# A helical minibinder for an actinomycete acyl carrier protein

The starting design is an 84-residue minibinder that lays two helices against its target, an acyl carrier protein from Actinomycetes. All structures and binding effects described here are computed, not measured.

Target sequence: MDAHSPEPLDFITAYLAQTFAVPPEKLTAEATFASLDLDSIAQVELFVTLSDHYGVELDDSQASGRLTLGQTADLLRAELARARVGGASAMRTHG

Starting design: PSDFELEFMGNDRQFYFLIGTYDELTVEIGLLEAKGKLSPKEEYRYRRYVNFRRAVMNKLKKLDARMKELKVLIAEERARRANQ

The predicted pose of the binder on its target:
Amino acid sequence: MDAHSPEPLDFITAYLAQTFAVPPEKLTAEATFASLDLDSIAQVELFVTLSDHYGVELDDSQASGRLTLGQTADLLRAELARARVGGASAMRTHG
Amino acid sequence: PSDFELEFMGNDRQFYFLIGTYDELTVEIGLLEAKGKLSPKEEYRYRRYVNFRRAVMNKLKKLDARMKELKVLIAEERARRANQ
């Protein structure tokens, strides 16, 4: 079973649109936090939110205005993959 | 450096970074509280900032506790190495 919720970039873009009213046309993988007018508080808030939502530990100090949404998704994917190896390996019911 | 030492260094950097975030939130919350009337958007942002500041404080407490634990683990590692 492939989880539809772990599309990290989709979650990030939906969250930014909903929480910070970022126009959807600006929400590309190449967009930096600075280009979206997300200040340092908003950048850290995103990282903390992702960590809490996905149950992983992102390094909040890596939040930076130069970081792109795609790069943020990559960081999250790496942590999710690490967590999935532990959990997915324990699920033998699907074989 | 050992895995514990690397974790400690990362946690220490994150701790000081989040202190800065906490201070920024406190300033912004205070500015909103000083206004007598908030728009609906400002009210939403105020609630978001208060909740986030609480989350930051909780994370700071967890980092502090983990760093104290790591100091013990690092000291034990160093003692083991010194016996070789």
């Amino acid at each position: 079973m492939d989880a539809h919720s772990p599309e990290p970039l989709d979650f990030i873009t939906a969250y930014l649109a909903q929480t910070f009213a970022v126009p959807p046309e600006k929400l590309t993988a190449e967009a930096t936090f600075a280009s979206l007018d997300l200040d340092s508080i908003a950048q850290v808030e995103l990282f903390v939110t992702l960590s809490d939502h996905y149950g992983v530990e992102l390094d909040d100090s890596q939040a930076s205005g130069r970081l792109t949404l795609g790069q943020t998704a990559d960081l999250l994917r790496a942590e999710l993959a690490r967590a999935r190896v532990g959990g997915a390996s324990a699920m033998r019911t699907h074989g | 450096p050992s895995d514990f030492e690397l974790e400690f260094m990362g946690n220490d950097r994150q701790f000081y970074f989040l202190i800065g975030t906490y201070d920024e939130l406190t300033v912004e919350i205070g500015l909103l509280e000083a206004k007598g009337k908030l728009s609906p958007k400002e009210e939403y942002r105020y609630r978001r900032y208060v909740n986030f500041r609480r989350a930051v404080m909780n994370k700071l407490k967890k980092l502090d506790a983990r760093m104290k634990e790591l100091k013990v683990l690092i000291a034990e590692e160093r003692a083991r190495r010194a016996n070789q």

On the binder's first helix, Phe17, Thr21, Glu24 and Leu25 cover a patch around target Ile41 and Val44, while Gln14 hydrogen-bonds to target Asp60. From the second helix, Tyr49 and Phe52 meet the same patch, and Arg48 and Lys59 form salt bridges with target Glu45 and Asp60, respectively. Each variant edits the current lead, meaning the best binder design so far, and is compared with it.

## Arg48Phe

Under Arg48Phe, the interface is predicted to become much weaker. Arg48 rests against target Phe20 and pairs with target Glu45. A phenyl ring cannot replace that charge pairing, which may explain why the variant has no reliably modelled pose.

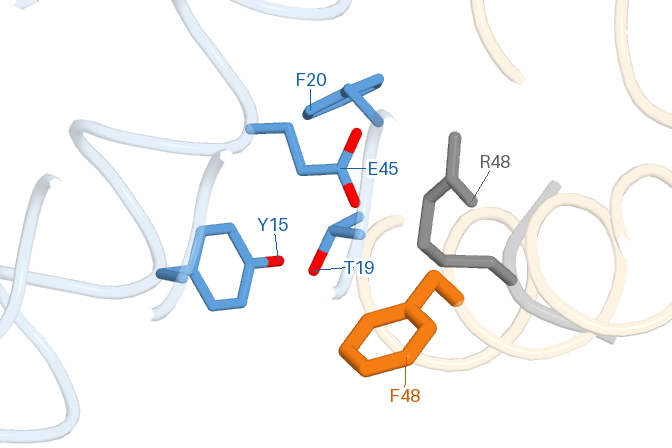
Arg48Phe beside target Tyr15, Thr19, Phe20 and Glu45, with the old side chain gray, the new one orange and target residues blue. In every panel, a dashed line is a polar contact in that particular model; the text goes by what most predictions agree on, which may be fewer bonds.

## Lys62Arg

What Lys62Arg does to predicted binding is improve it, making this variant the current lead. The lysine, on the second helix, has no lasting partner, whereas arginine forms a salt bridge with target Glu57, plausibly through its longer reach. Binder Lys59 also pairs with that glutamate, and binder Arg13 and Gln14 pick up contacts with target Asp59.

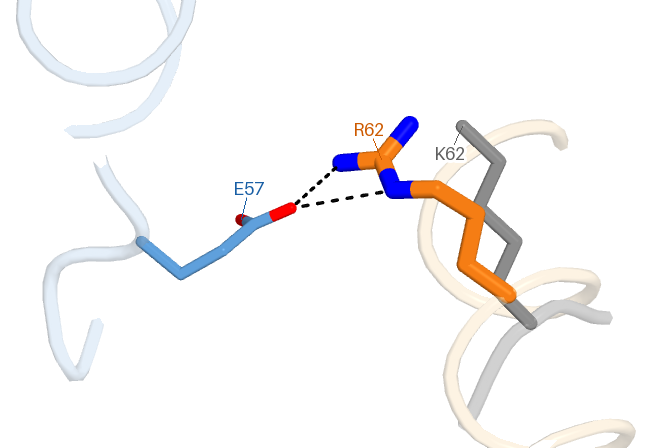
Lys62Arg beside target Glu57.

## Glu24Phe

The Glu24Phe variant is one to drop, with far worse predicted binding. Glu24 hydrogen-bonds to target Ser40 and leans on target Ile41, and phenylalanine keeps neither contact. The losses spread: binder Leu25 leaves target Ile41, binder Arg13 parts from target Asp59, and binder Arg48 fits less closely against target Glu45.

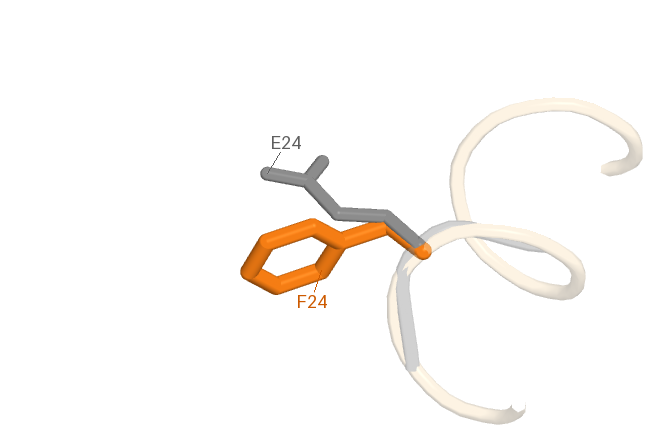
Glu24Phe, with the old binder laid onto the new pose and no target residue near enough to draw.

## Gln14Phe

With Gln14Phe, the modelled interface becomes much weaker. In the current lead, Gln14 lies against Asp59 in a target loop, but the variant cannot be placed on the target with confidence. A bulky nonpolar ring probably suits this acidic stretch poorly.

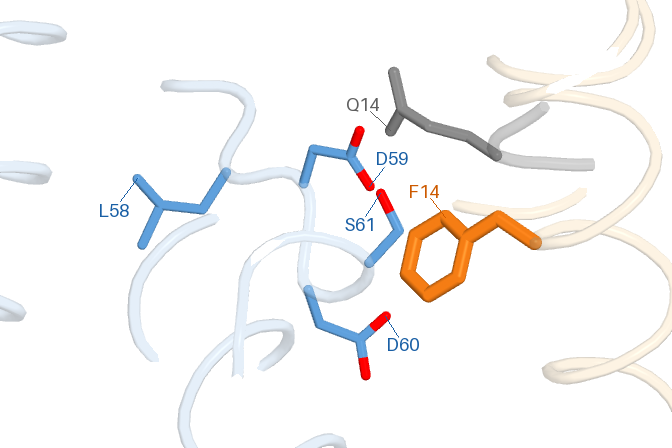
Gln14Phe beside target Leu58, Asp59, Asp60 and Ser61.

## Phe8Tyr/Ala55Arg

The predicted effect of Phe8Tyr/Ala55Arg is better binding, and both edits join the current lead. On the second helix, Ala55 only grazes target Val48. Arginine lies along that valine, hydrogen-bonds to target Thr49 and forms a salt bridge with target Asp52. Binder Tyr44 also gains a hydrogen bond to the backbone of target Thr19. Position 8, on the first helix, has no steady contact either way, so the arginine looks the likelier contributor, though this variant cannot separate them.

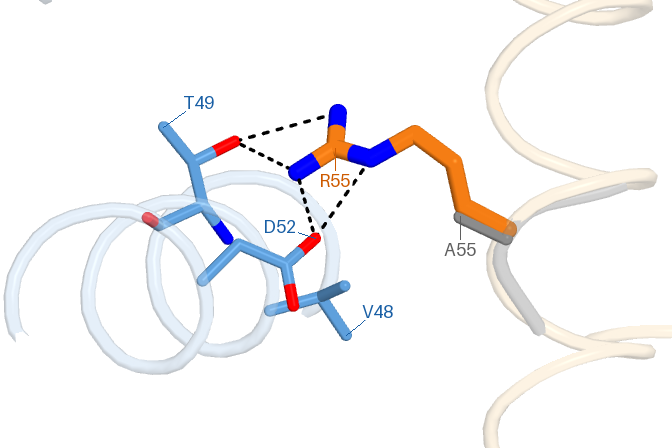
Ala55Arg beside target Val48, Thr49 and Asp52.

## Glu28Phe/Phe52Tyr

Glu28Phe/Phe52Tyr is set aside, as it is expected to bind far worse. On the first helix, Phe28 settles against target Ile41, which the glutamate only brushed. Tyr52 hydrogen-bonds to the target backbone at Ile41 and Glu45 but gives up the phenylalanine's contact with target Val48. Binder Thr21, Leu25 and Tyr49 all lose their hold on the nonpolar patch, suggesting that the new contacts cost more packing than they add.

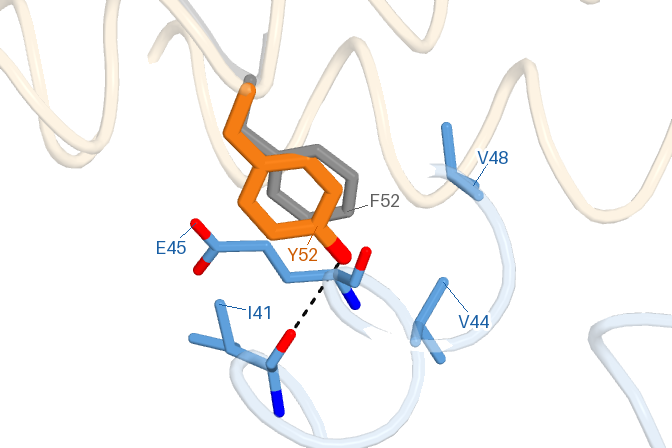
Phe52Tyr beside target Ile41, Val44, Glu45 and Val48.

## Phe17Val/Arg45Gln

Under Phe17Val/Arg45Gln, the interface is expected to weaken. Phe17 spans target Val44, Asp60 and Ser61, while valine reaches only the serine, and binder Gln14 loses its hydrogen bond to target Asp60. Binder position 45, on the second helix, has no stable contact before or after. Loss of the ring is therefore the likelier cause, although neither edit is tested alone.

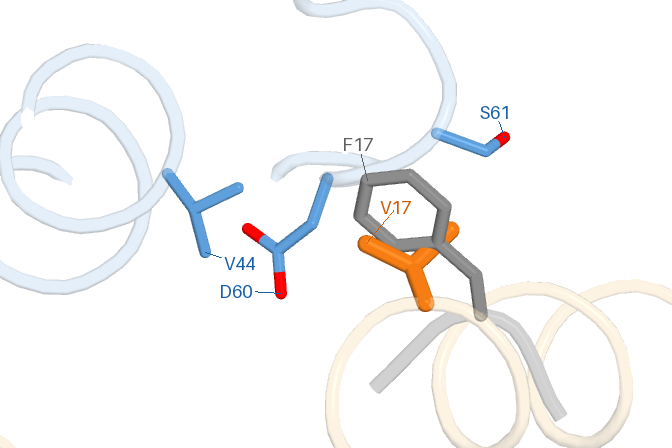
Phe17Val beside target Val44, Asp60 and Ser61.

## Arg55Ala

What Arg55Ala does to computed binding is reduce it. Returning to alanine removes the hydrogen bond to target Thr49 and the salt bridge with target Asp52, leaving a glancing contact with target Val48. Because binder Tyr8 remains, this variant isolates the arginine and supports its part in the earlier gain.

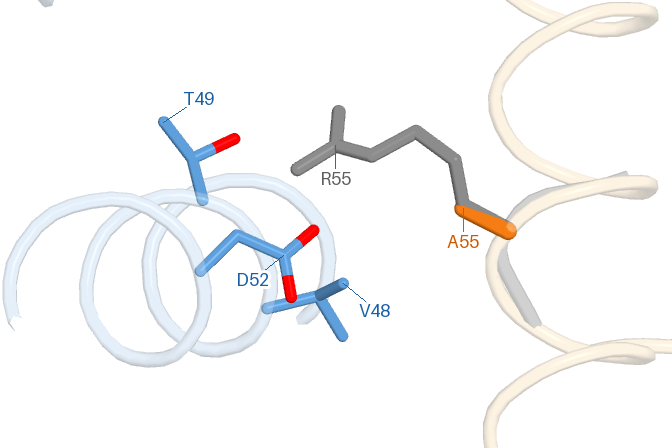
Arg55Ala beside target Val48, Thr49 and Asp52.

## Lys71Glu

The Lys71Glu variant brings no real gain or loss in predicted binding and is not carried forward. Neither side chain engages the target from this spot far along the second helix, which probably explains why reversing the charge matters so little.

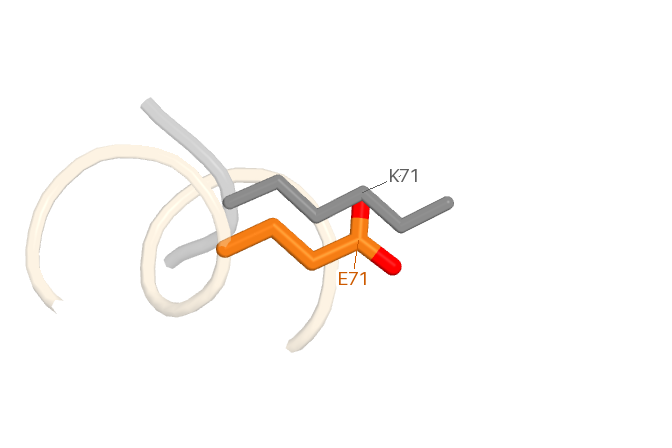
Lys71Glu, with no target residue close enough to draw.

## Arg48Gly/Lys59Met

With Arg48Gly/Lys59Met, the predicted interface becomes far weaker. Glycine gives up the arginine's contacts with target Phe20 and Glu45. Methionine trades the lysine's salt bridges to target Glu57 and Asp60, and its hydrogen bond to the backbone of target Leu58, for packing against target Val48 and Asp52.

The binder shifts: its Leu18 meets target Val48 and its Arg55 pairs with target Glu45, while its Arg13, Gln14 and Phe17 lose contacts. Together, the removed charges seem to help position the binder.

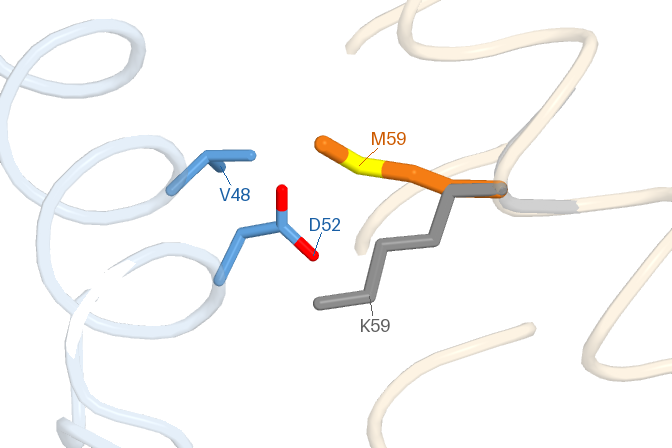
Lys59Met beside target Val48 and Asp52, with the old binder laid onto the new pose.

## Arg13Leu/Tyr44Asp

Relative to the current lead, Arg13Leu/Tyr44Asp reduces predicted binding. The first helix loses the Arg13 salt bridge to target Asp59, and the second loses the Tyr44 hydrogen bond to the backbone of target Thr19. Neither replacement finds a partner, and binder Arg48 also loses packing against target Glu45. Either edit, or both, could be responsible.

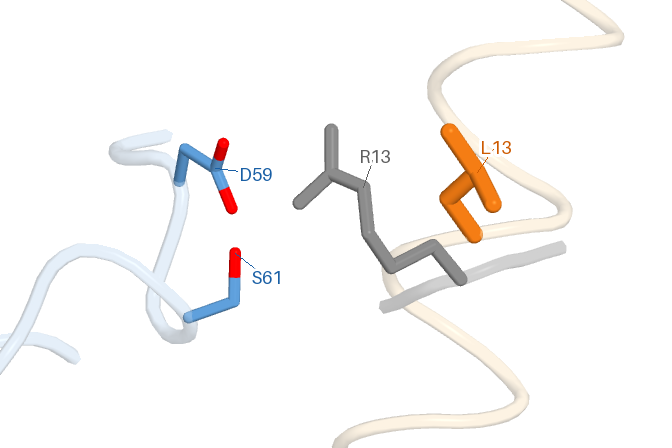
Arg13Leu beside target Asp59 and Ser61.

## Phe17Trp

Phe17Trp is one to drop, with worse modelled binding. Tryptophan keeps the contacts with target Val44, Asp60 and Ser61, and even adds a hydrogen bond to the backbone of that aspartate. The contacts do not explain the decline.

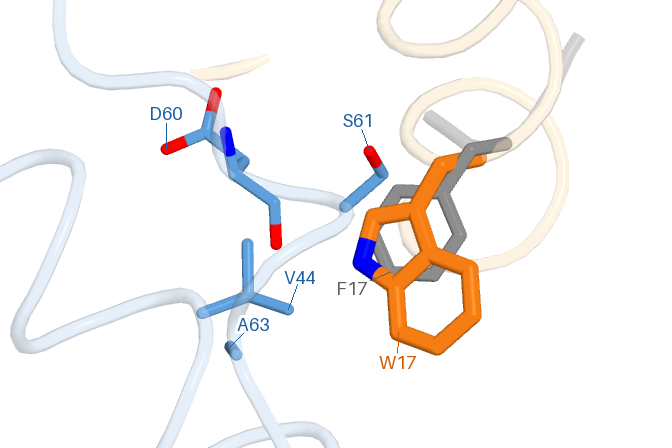
Phe17Trp beside target Val44, Asp60, Ser61 and Ala63.

## Tyr49Val

Under Tyr49Val, the computed interface weakens. The tyrosine rests on target Ile41, which valine appears too short to reach. Binder Thr21 also comes away from target Val44, so both helices cover less of the nonpolar patch.

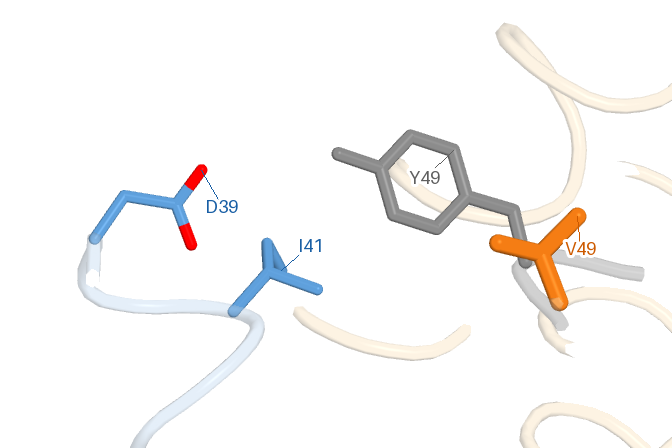
Tyr49Val beside target Asp39 and Ile41.

## Leu25Ile/Phe52Met

The expected effect of Leu25Ile/Phe52Met is reduced binding. Isoleucine preserves the contact with target Ile41. Methionine still meets target Ile41, Val44 and Glu45 but misses target Val48, while binder Lys59 gains packing against target Asp60. The missing contact may matter, but so may the branched isoleucine's poorer fit in a helix.

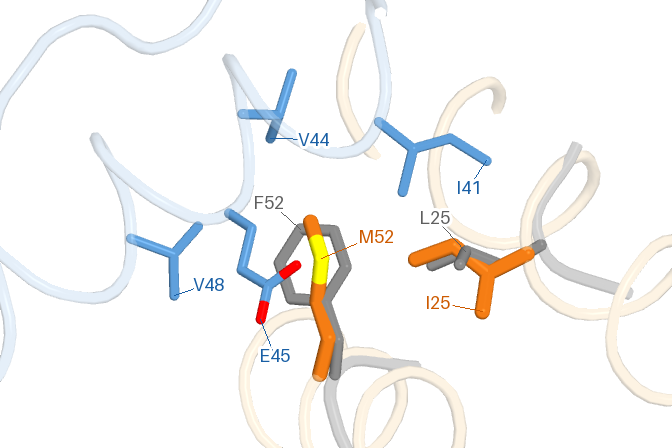
Leu25Ile/Phe52Met beside target Ile41, Val44, Glu45 and Val48.

## Leu18Ala/Arg48Ala

Leu18Ala/Arg48Ala is discarded, being predicted to bind far worse. On the first helix, Ala18 loses the leucine's contact with target Asp60, and on the second, Ala48 reaches neither Phe20 nor Glu45 of the target. Hydrogen bonds from binder Gln14 and Tyr44 disappear too. The result resembles the earlier replacements of Arg48, though Leu18Ala may add to it.

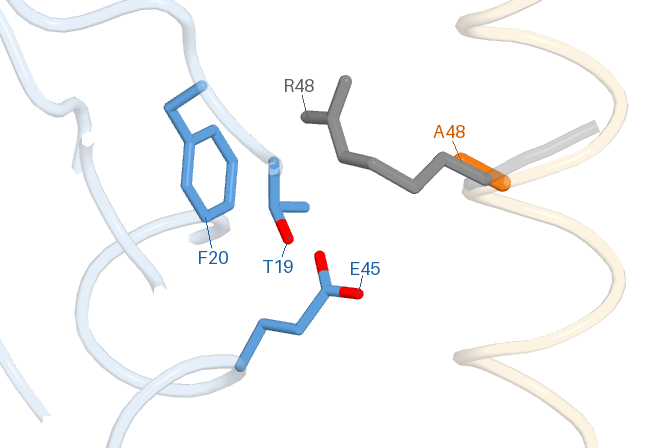
Arg48Ala beside target Thr19, Phe20 and Glu45.

## Arg48Ser

Under Arg48Ser, the interface is predicted to weaken greatly. Serine loses the packing against target Phe20 and Glu45 along with the salt bridge. As a lone edit, it suggests that polarity is not enough here, and that the position depends on arginine's reach and positive charge.

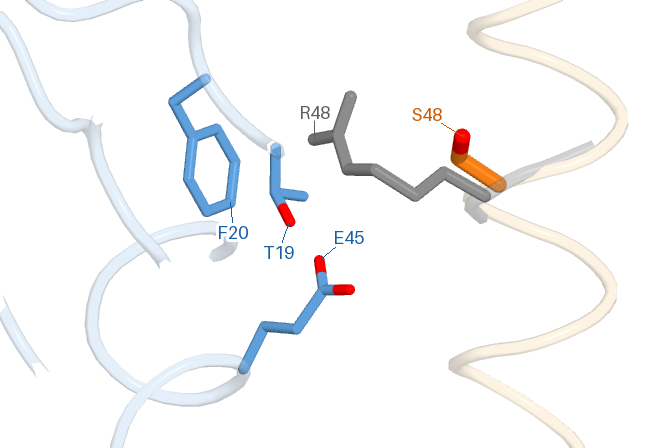
Arg48Ser beside target Thr19, Phe20 and Glu45.

## Phe52Tyr

What Phe52Tyr alone does to modelled binding is reduce it sharply. Tyrosine again hydrogen-bonds to the target backbone at Ile41 and Glu45. However, binder residues 24, 25 and 52 all lose their packing against target Ile41, and binder Thr21 leaves target Val44. Making room for the hydroxyl seems to disturb the nonpolar center, which could also account for the Glu28Phe/Phe52Tyr result.

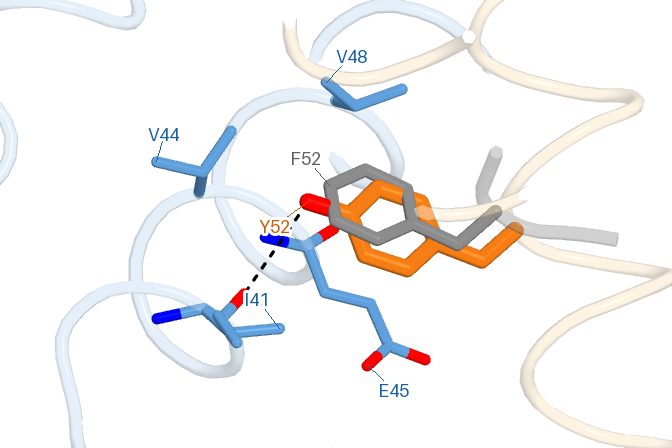
Phe52Tyr beside target Ile41, Val44, Glu45 and Val48.

## Gln14Asn

The Gln14Asn variant is a keeper: it is predicted to bind better and becomes the current lead. Glutamine already touches target Asp59 and hydrogen-bonds to target Asp60 and the backbone of target Leu58. Asparagine retains all of this, adding packing against target Asp60 and a hydrogen bond to its backbone. The same amide on a shorter side chain apparently fits this stretch more closely.

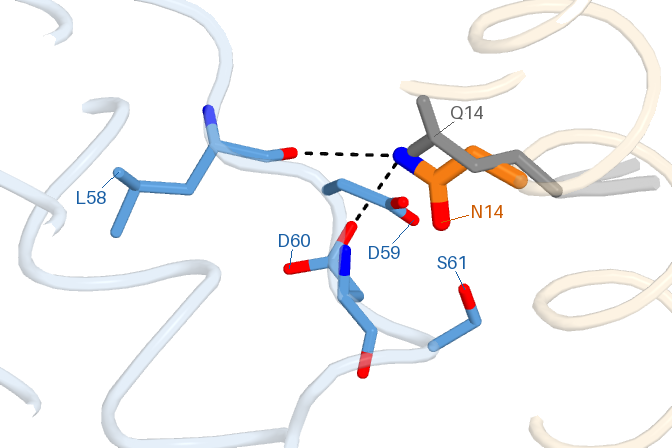
Gln14Asn beside target Leu58, Asp59, Asp60 and Ser61.

## Phe52Leu

Under Phe52Leu, the predicted interface is about as strong as before, and the current lead keeps phenylalanine. Leucine holds on to target Glu45 and Val48 but loses target Ile41 and Val44, while binder Arg13 gains a hydrogen bond to target Ser61. An aromatic ring thus seems dispensable here, perhaps because leucine is also nonpolar and leaves neighboring contacts intact.

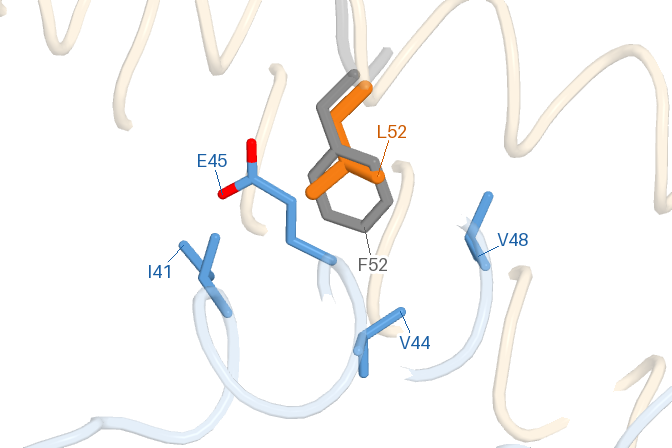
Phe52Leu beside target Ile41, Val44, Glu45 and Val48.

## The resulting design

The best design overall carries Phe8Tyr/Gln14Asn/Ala55Arg/Lys62Arg. Its interface is modelled with confidence, and it is predicted to bind far better than the starting design.

Final sequence: PSDFELEYMGNDRNFYFLIGTYDELTVEIGLLEAKGKLSPKEEYRYRRYVNFRRRVMNKLKRLDARMKELKVLIAEERARRANQ

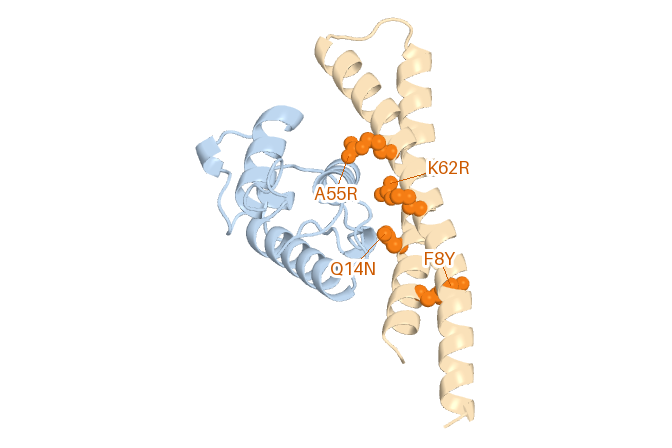
The whole final complex, with the target pale blue, the binder pale orange and side chains that differ from the start as orange spheres.

## What this target wants from a binder

The predictions favor nonpolar cover over target Ile41, Val44 and Val48, supplied by binder Phe17, Leu25, Tyr49 and Phe52. Binder position 52 accepts phenylalanine or leucine, position 17 prefers phenylalanine to tryptophan and probably to valine, and position 49 prefers tyrosine to valine. At the edge of this patch, binder Glu24 is best retained.

Around that center, they favor long, positively charged side chains facing the target's acidic residues. Binder Arg48, against target Phe20 and Glu45, is the clearest case, since every variant lacking it has far worse predicted binding. Binder Arg55 and Arg62 each help, between them reaching target Asp52 and Glu57. Binder Arg13, Tyr44 and Lys59 also look useful, though they are only tested in paired edits. Along target Leu58 to Asp60, the preferred partner is a short amide, binder Asn14.

The predictions argue against phenylalanine at binder positions 14, 24 and 48, small residues at 48, and tyrosine at 52, where added hydrogen bonds come at the expense of the surrounding packing.